The target is a HeH/LEM domain-containing protein.

Target sequence: MSKNVTVEVIEEFIGKVEEHHYHIGDTFETTEERSNQLTGENDYGRAFVKVVKVIEVAEQIEKLTVPQIKEKLDKAGISYDKKAPKDKLLELLQEAEA

Starting minibinder sequence: SMSIEDVIINFIKEKLGGKIDPKKFKKKIREIFDQFPAPIPTSDPEFIKKLKELLKEEKKEKKNQ

Modelled complex:
């Protein structure tokens, strides 16, 4: 999962997933799933962090270079026109990740 | 790179002022850690109680060495 959420610690805790001791005011990047857990989807039912920034998955993909997009398509086993423009390659990648 | 046992040892040093030999107490630290859900609020009184009990056990072992 992509680490596209920046959170700020509002209650001191030890994160079992992160293997880290967080102090109030610390910031770190994490996944949307983990941010949901730390904001309330946990056994305590309360927030340990607040969300400061969210980078949309589509925006992250659009910032990729053409070689990076081709590498991801190759790893996913997706066929593409090697001379295709960036927008077409991004369209293919976004469909595979939707 | 830092293990959860090392994180807890550092927390004990920072908040409780105690030092734990990781080689002797690694298993007990894991047992304490596994008793608590995620995340672990550092203000949880049962968590603090168990860490203080561990420190008392450490002090007993130092006297016997």
């Amino acid at each position: 999962m992509s680490k596209n959420v920046t959170v700020e610690v509002i209650e001191e805790f030890i994160g079992k997933v992160e293997e880290h001791h967080y102090h109030i005011g610390d910031t770190f990047e994490t996944t949307e799933e983990r941010s949901n857990q730390l904001t309330g989807e946990n056994d305590y039912g309360r927030a340990f962090v607040k969300v400061v920034k969210v980078i949309e998955v589509a925006e992250q993909i659009e910032k990729l270079t053409v070689p990076q997009i081709k590498e991801k398509l190759d790893k996913a086993g997706i066929s593409y026109d090697k001379k295709a423009p960036k927008d077409k390659l991004l369209e293919l990648l976004q469909e595979a990740e939707a | 790179s830092m293990s959860i046992e090392d994180v807890i040892i550092n927390f004990i040093k920072e908040k409780l002022g105690g030092k734990i030999d990781p080689k002797k107490f690694k298993k007990k630290i894991r047992e304490i850690f596994d008793q608590f859900p995620a995340p672990i609020p550092t203000s949880d009184p049962e968590f603090i109680k168990k860490l203080k009990e561990l420190l008392k056990e450490e002090k007993k072992e130092k006297k016997n060495q």

All structures and outcomes here are computed predictions, and none has been tested at the bench.

Round 1 makes the substitution D34N in the binder's second helix, and predicted affinity is essentially unchanged. Aspartate and asparagine both only graze target Lys16, so the negative charge seems to contribute little. The starting design remains the reference, the best design so far and the basis of the next round.

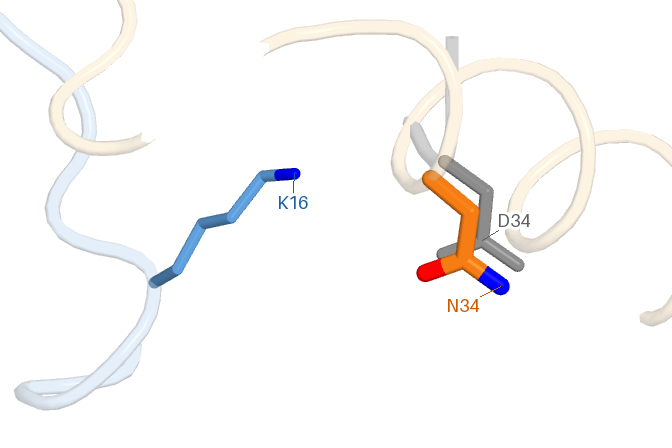
D34N beside target Lys16, with the old side chain in gray, the new one in orange and the target in blue. These views use one predicted model apiece and draw its polar contacts as dashes; the description keeps to bonds found in a majority of the models.

Round 2 combines M2I, near the binder's amino terminus, with F11Y in its first helix. Predicted binding is much weaker. Position 2 gives up only a marginal contact with target Glu19. Phe11 lies against target Ile14 and His21, whereas Tyr11 keeps only the histidine. A hydroxyl may be unwelcome beside the nonpolar isoleucine, although the two substitutions cannot be judged separately.

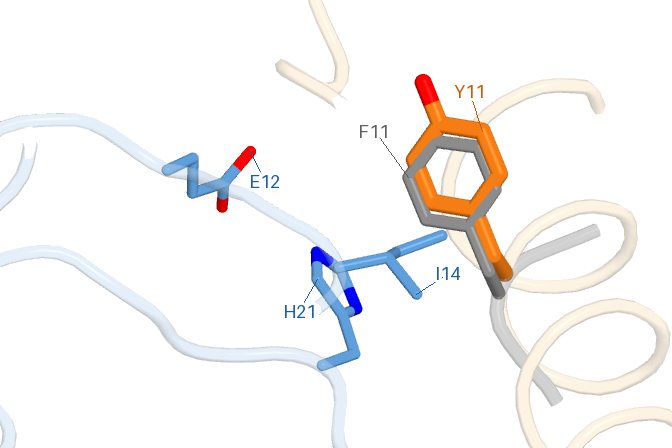
F11Y with target Glu12, Ile14 and His21.

In round 3, P41A alters the loop between the binder's second and third helices, and the modelled interface improves. Alanine rests on target Tyr44 and Phe48 as proline did, and adds a hydrogen bond from its backbone to Tyr44. Binder Asp44 also settles against that tyrosine, while binder Thr42 loses its backbone pairing with target Glu12. Removing the proline ring frees an amide and loosens the chain, which may help this version of the loop fit. The variant becomes the reference.

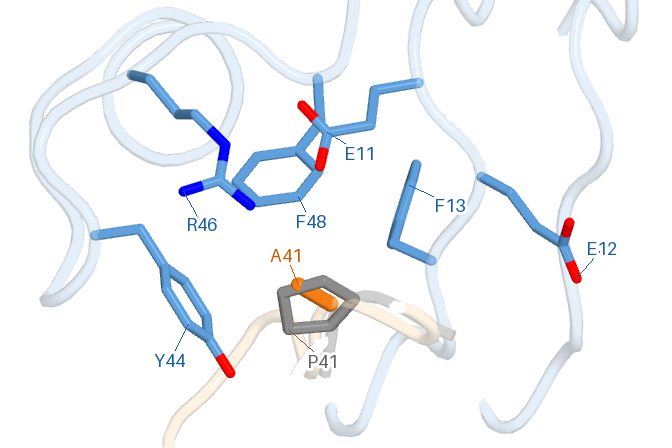
P41A with target Phe13, Tyr44, Arg46 and Phe48.

Round 4 places P39Y and I40D in the same loop, and predicted affinity decreases sharply. Pro39 nestles among target Phe13, Leu38, Asn42 and Phe48, but the larger tyrosine retains only Asn42. Asp40 forfeits the backbone pairing with target Ile14, instead forming a salt bridge to Arg46 and taking over binder Ala41's contacts with target Tyr44 and Phe48. The loop appears to have slipped out of register, at a cost the new bonds do not repay.

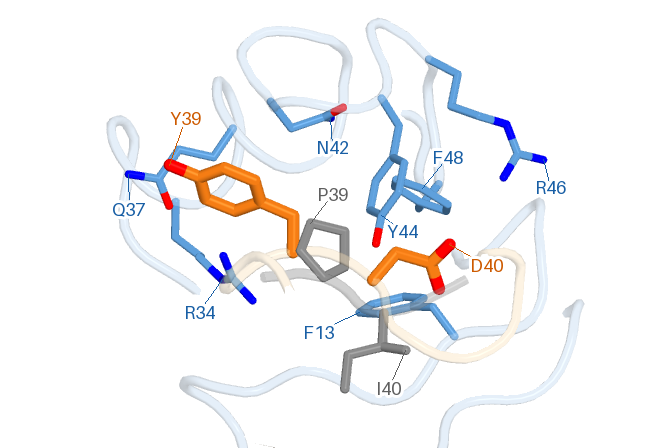
P39Y and I40D with target Phe13, Asn42, Tyr44, Arg46 and Phe48.

Round 5 tries F11I alone, which is inferior by the score. Isoleucine still meets target Ile14 and His21, but binder Val7 shifts from target His20 toward Ile14, and binder Thr42 loses its hydrogen bond to the target's Glu12 backbone. A short, branched side chain probably fills this space less well than a flat ring.

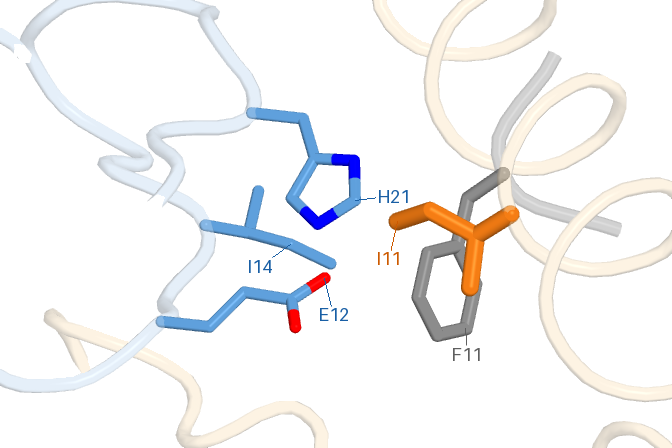
F11I with target Glu12, Ile14 and His21.

Round 6 brings together F11Y, F33L in the second helix, and the loop substitutions P39T and I40W. The calculation strongly disfavors the set. Tyr11 again misses target Ile14, and Leu33 keeps its backbone bond to target Lys16 but no longer lies against it. Thr39 trades target Asn42 for a hydrogen bond to Arg34, while Trp40 spreads over target Ile14, Lys16 and Tyr44. Neighboring loop residues lose contacts, which suggests crowding, though no single cause is isolated.

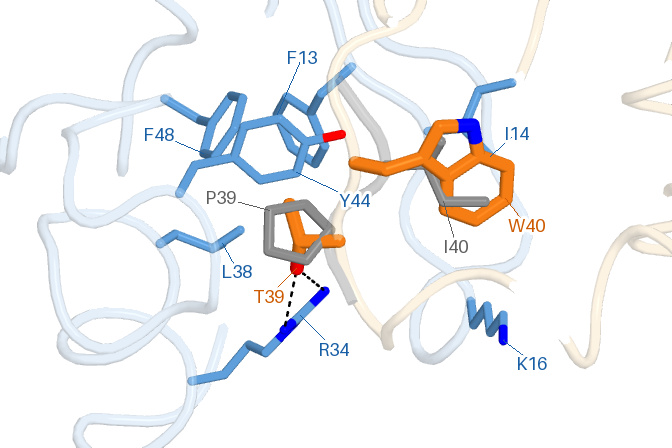
P39T and I40W with target Phe13, Ile14, Lys16, Arg34 and Tyr44.

With M2K, N10K, D34E and the reversion A41P in round 7, the modelled interface deteriorates markedly. The first three positions hardly engage the target before or after. Pro41 undoes the gains at target Tyr44 and restores binder Thr42's backbone pairing with target Glu12, but the threonine's side-chain bond to that backbone disappears, as does the bond from binder Glu14 to target His23. The reversion may account for part of the decline.

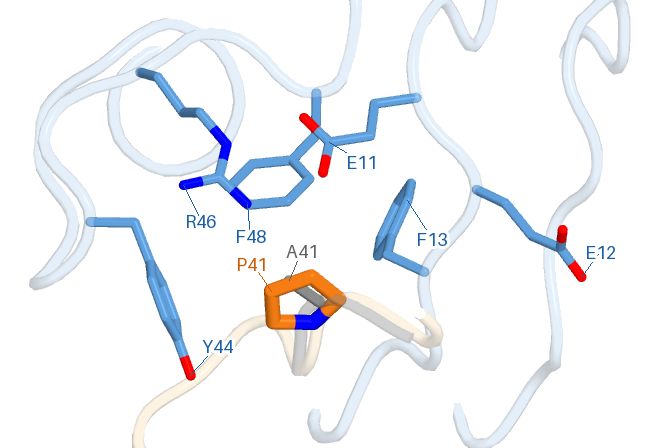
A41P with target Glu12, Phe13, Tyr44 and Phe48.

Round 8 introduces F11T, and predicted binding is weaker. Threonine stays in touch with target Ile14 and His21 and even hydrogen-bonds to the histidine. Together with round 5, this suggests that the broad surface of phenylalanine is worth more than a small branched side chain, with or without a polar bond.

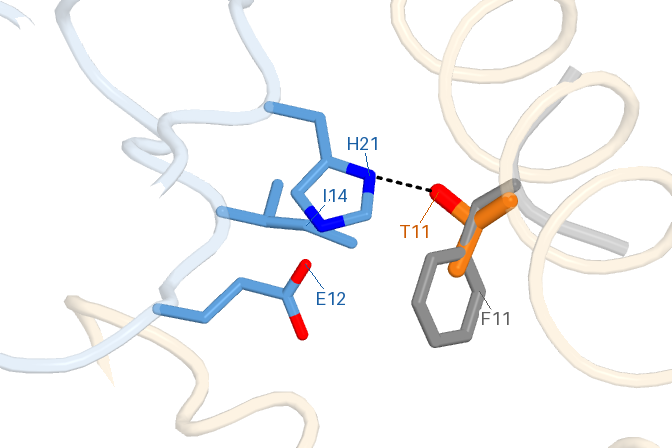
F11T with target Glu12, Ile14 and His21.

Round 9 pairs F36V in the loop with F47Y in the third helix, and predicted affinity decreases. Val36 preserves the backbone hydrogen bond to target Lys16, but Tyr47 only brushes target Ile14, on which Phe47 rested. Binder Ala38 gains bonds to target Asp43, while binder Ala41 loses its bond to target Tyr44. Either a hydroxyl near Ile14 or a rearranged loop could be responsible.

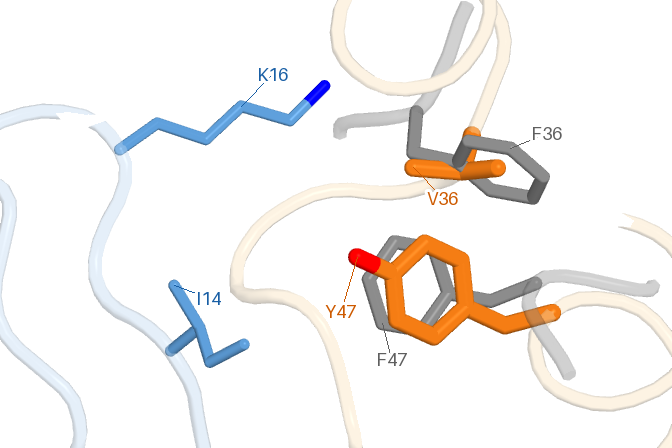
F36V and F47Y with target Ile14 and Lys16.

In round 10, I4M in the first helix and D44T in the loop give a design that is far inferior by the score. Methionine leans on target Glu19 just as isoleucine did. Binder Asp44 both touches and hydrogen-bonds to target Tyr44, which threonine scarcely reaches, and binder Thr42 loses its bond to the target's Glu12 backbone. The visible losses lie in the loop, but a contribution from I4M cannot be excluded.

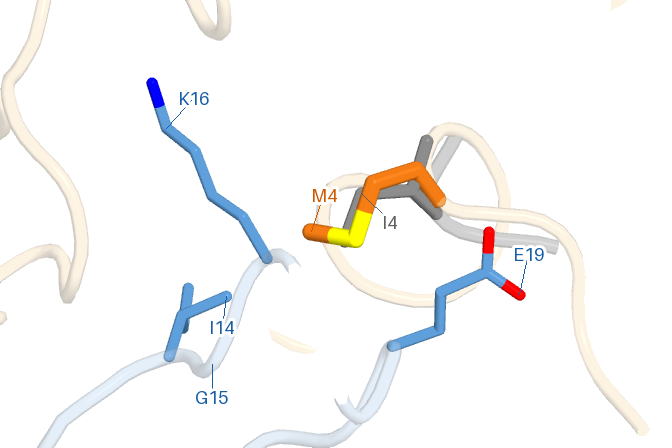
I4M with target Ile14, Gly15, Lys16 and Glu19.

Round 11 makes the single loop substitution T42L, and predicted binding is far weaker. Leucine covers target Glu12, Phe13 and Ile14 as threonine did, and reaches His21 as well, but it has no hydroxyl to offer the Glu12 backbone. This site seems to need a small side chain that can satisfy a backbone polar group more than it needs nonpolar bulk.

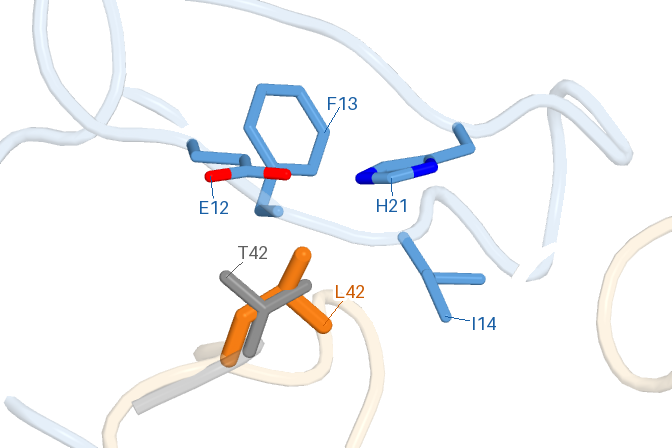
T42L with target Glu12, Phe13, Ile14 and His21.

Round 12 joins F11Y to the loop substitutions P37I, A38V and I40V, a combination heavily disfavored by the calculation. In the reference, binder Pro37 sits on target Asp43 and Tyr44, and binder Ala38 and Ile40 touch target Lys16. The variant cannot be placed reliably on the target, so its contacts offer no explanation.

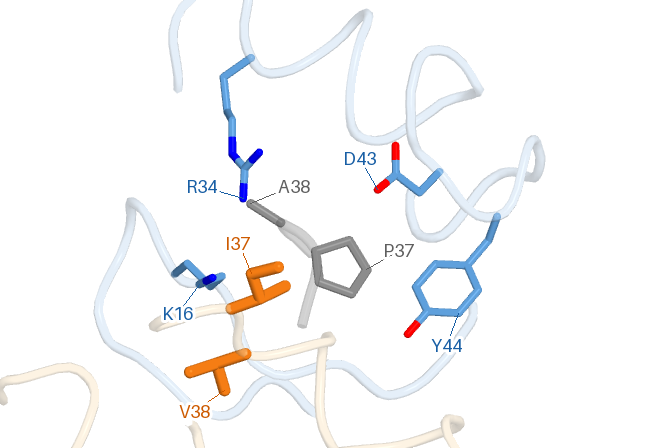
P37I and A38V, overlaid on the reference pose, with target Lys16, Arg34, Asp43 and Tyr44.

In round 13, F11S, E14K, F33E and P39Y are made together, and predicted affinity decreases steeply. No dependable binding geometry emerges. The set removes the rings lying against target Ile14, His21 and Lys16, reverses the charge of the residue bonded to target His23, and replaces the well-enclosed binder Pro39. Any of these could contribute.

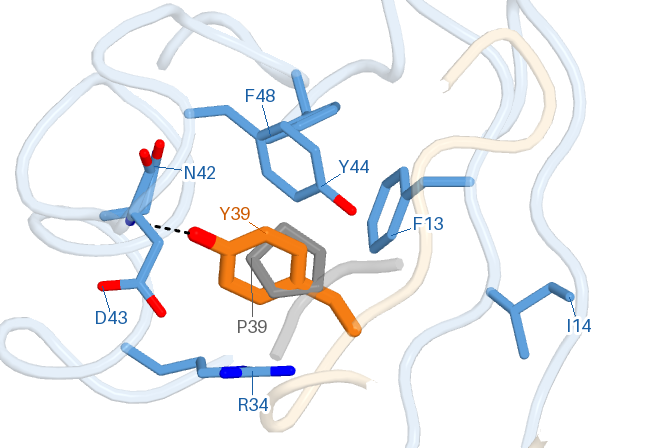
P39Y with target Phe13, Arg34, Asn42, Tyr44 and Phe48.

Round 14 tests F11D, F33N, D34L and P37I. The result is greatly inferior by the score, and its position on the target is again uncertain. Two aromatic contact residues become small and polar, and the loop loses a rigid proline. Putting a carboxylate beside target Ile14 is plausibly costly, but the individual effects are unknown.

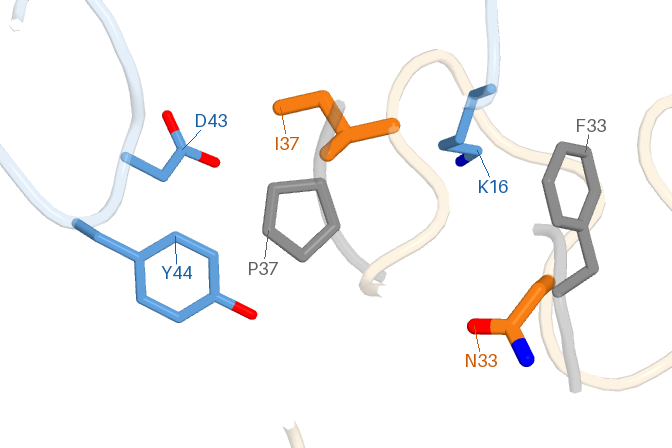
P37I and F33N, overlaid on the reference pose, with target Lys16, Asp43 and Tyr44.

Round 15 makes K15R in the first helix, leaving predicted binding about the same. Arginine maintains lysine's salt bridge with target Glu12, so the two cations appear interchangeable here. Added contacts from binder Ile8 to target Ile14 and from binder Thr42 to target Glu12 bring no clear benefit, and the reference still carries only P41A.

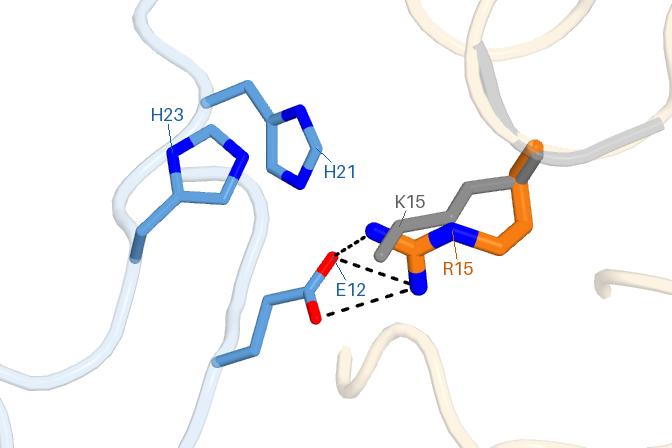
K15R with target Glu12, His21 and His23.

Round 16 puts A38D and I40V into the loop, and predicted affinity increases. Ala38 simply touched target Lys16, whereas aspartate also hydrogen-bonds to its backbone and forms a salt bridge with target Arg34, despite the like charge of target Glu18 nearby. Val40 lets go of Lys16 but keeps the backbone pairing with target Ile14, against which binder Phe33 now rests. The new polar bonds are a likely source of the gain, although the smaller valine may share in it. Both substitutions enter the reference.

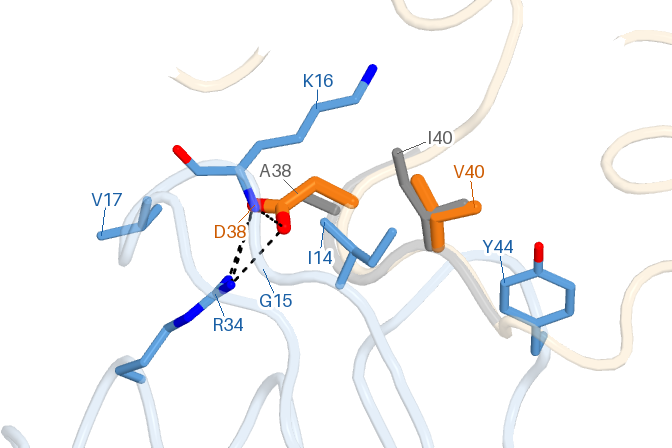
A38D and I40V with target Ile14, Lys16 and Arg34.

Round 17 changes the same positions with D38Y and V40Y, and the modelled interface deteriorates severely. Tyr38 only skims target Lys16 and Asp43, having lost both the salt bridge and the hydrogen bond. Tyr40 still pairs with target Ile14 and now lies against it, but binder Phe33 leaves that residue and binder Phe36 loses its bond to target Lys16. Two large rings seem a poor exchange for a carboxylate and a compact neighbor, even with new polar contacts elsewhere.

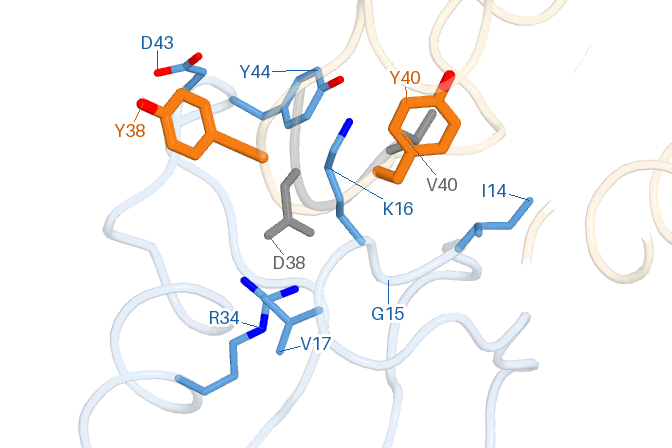
D38Y and V40Y with target Ile14, Lys16, Arg34 and Asp43.

Round 18 combines G18V and P22S, in the loop after the first helix, with A41P and the third-helix substitution E58R. The calculation favors this variant, and it becomes the reference. Positions 18, 22 and 58 have no lasting contact with the target in either form. Pro41 stays on target Tyr44 and Phe48 without alanine's hydrogen bond, but the backbone of binder Pro37 now bonds to that tyrosine and binder Pro39 lies against it. Binder Val7 gains target Ile14, while binder Lys15 loses its salt bridge and binder Phe33 its bond to target Lys16. These contacts do not clearly explain the gain. The other three substitutions may act through the binder's fold, and the effect of proline at 41 appears to depend on its surroundings.

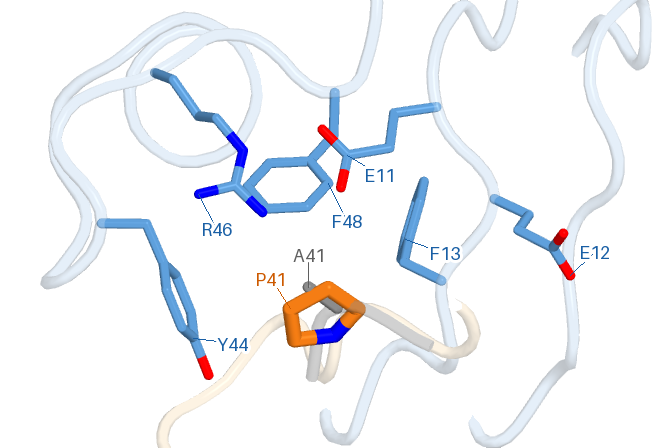
A41P with target Glu12, Phe13, Tyr44 and Phe48.

The design from round 18 is the best overall, with predicted binding far stronger than at the start. It carries G18V, P22S, A38D, I40V and E58R, and position 41 has returned to its original proline.

Final sequence: SMSIEDVIINFIKEKLGVKIDSKKFKKKIREIFDQFPDPVPTSDPEFIKKLKELLKERKKEKKNQ

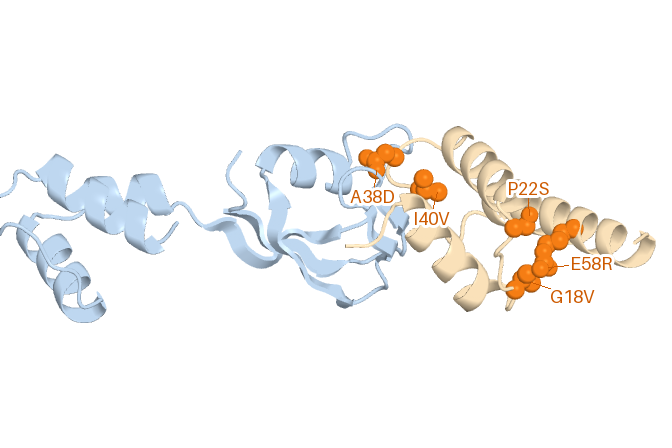
The final complex, with the target in pale blue, the binder in pale orange and side chains that differ from the start as orange spheres.

Against this target, the predictions favor a binder that lays a loop of compact residues along the target's Glu12 to Lys16 segment and across its Tyr44 and Phe48. Binder Pro37 covers target Asp43 and Tyr44, and binder Pro39 fills the largely nonpolar site around target Phe13, Leu38 and Phe48. Aspartate at 38, reaching target Arg34 and the Lys16 backbone, is favored together with valine at 40, whose backbone pairs with target Ile14. Position 41 accepts alanine or proline according to context, and position 42 is better served by threonine's hydroxyl than by leucine's bulk.

From the helices, the predictions favor nonpolar cover for target Ile14 and His21, most clearly from phenylalanine at 11, with binder Val7 and Phe33 alongside. Conservative changes at binder positions 15 and 34 make little difference. The calculation discourages smaller side chains at 11 and leucine at 42, and, on the evidence of combined substitutions only, tyrosine at 11 or 47 and large aromatic rings at 38 to 40.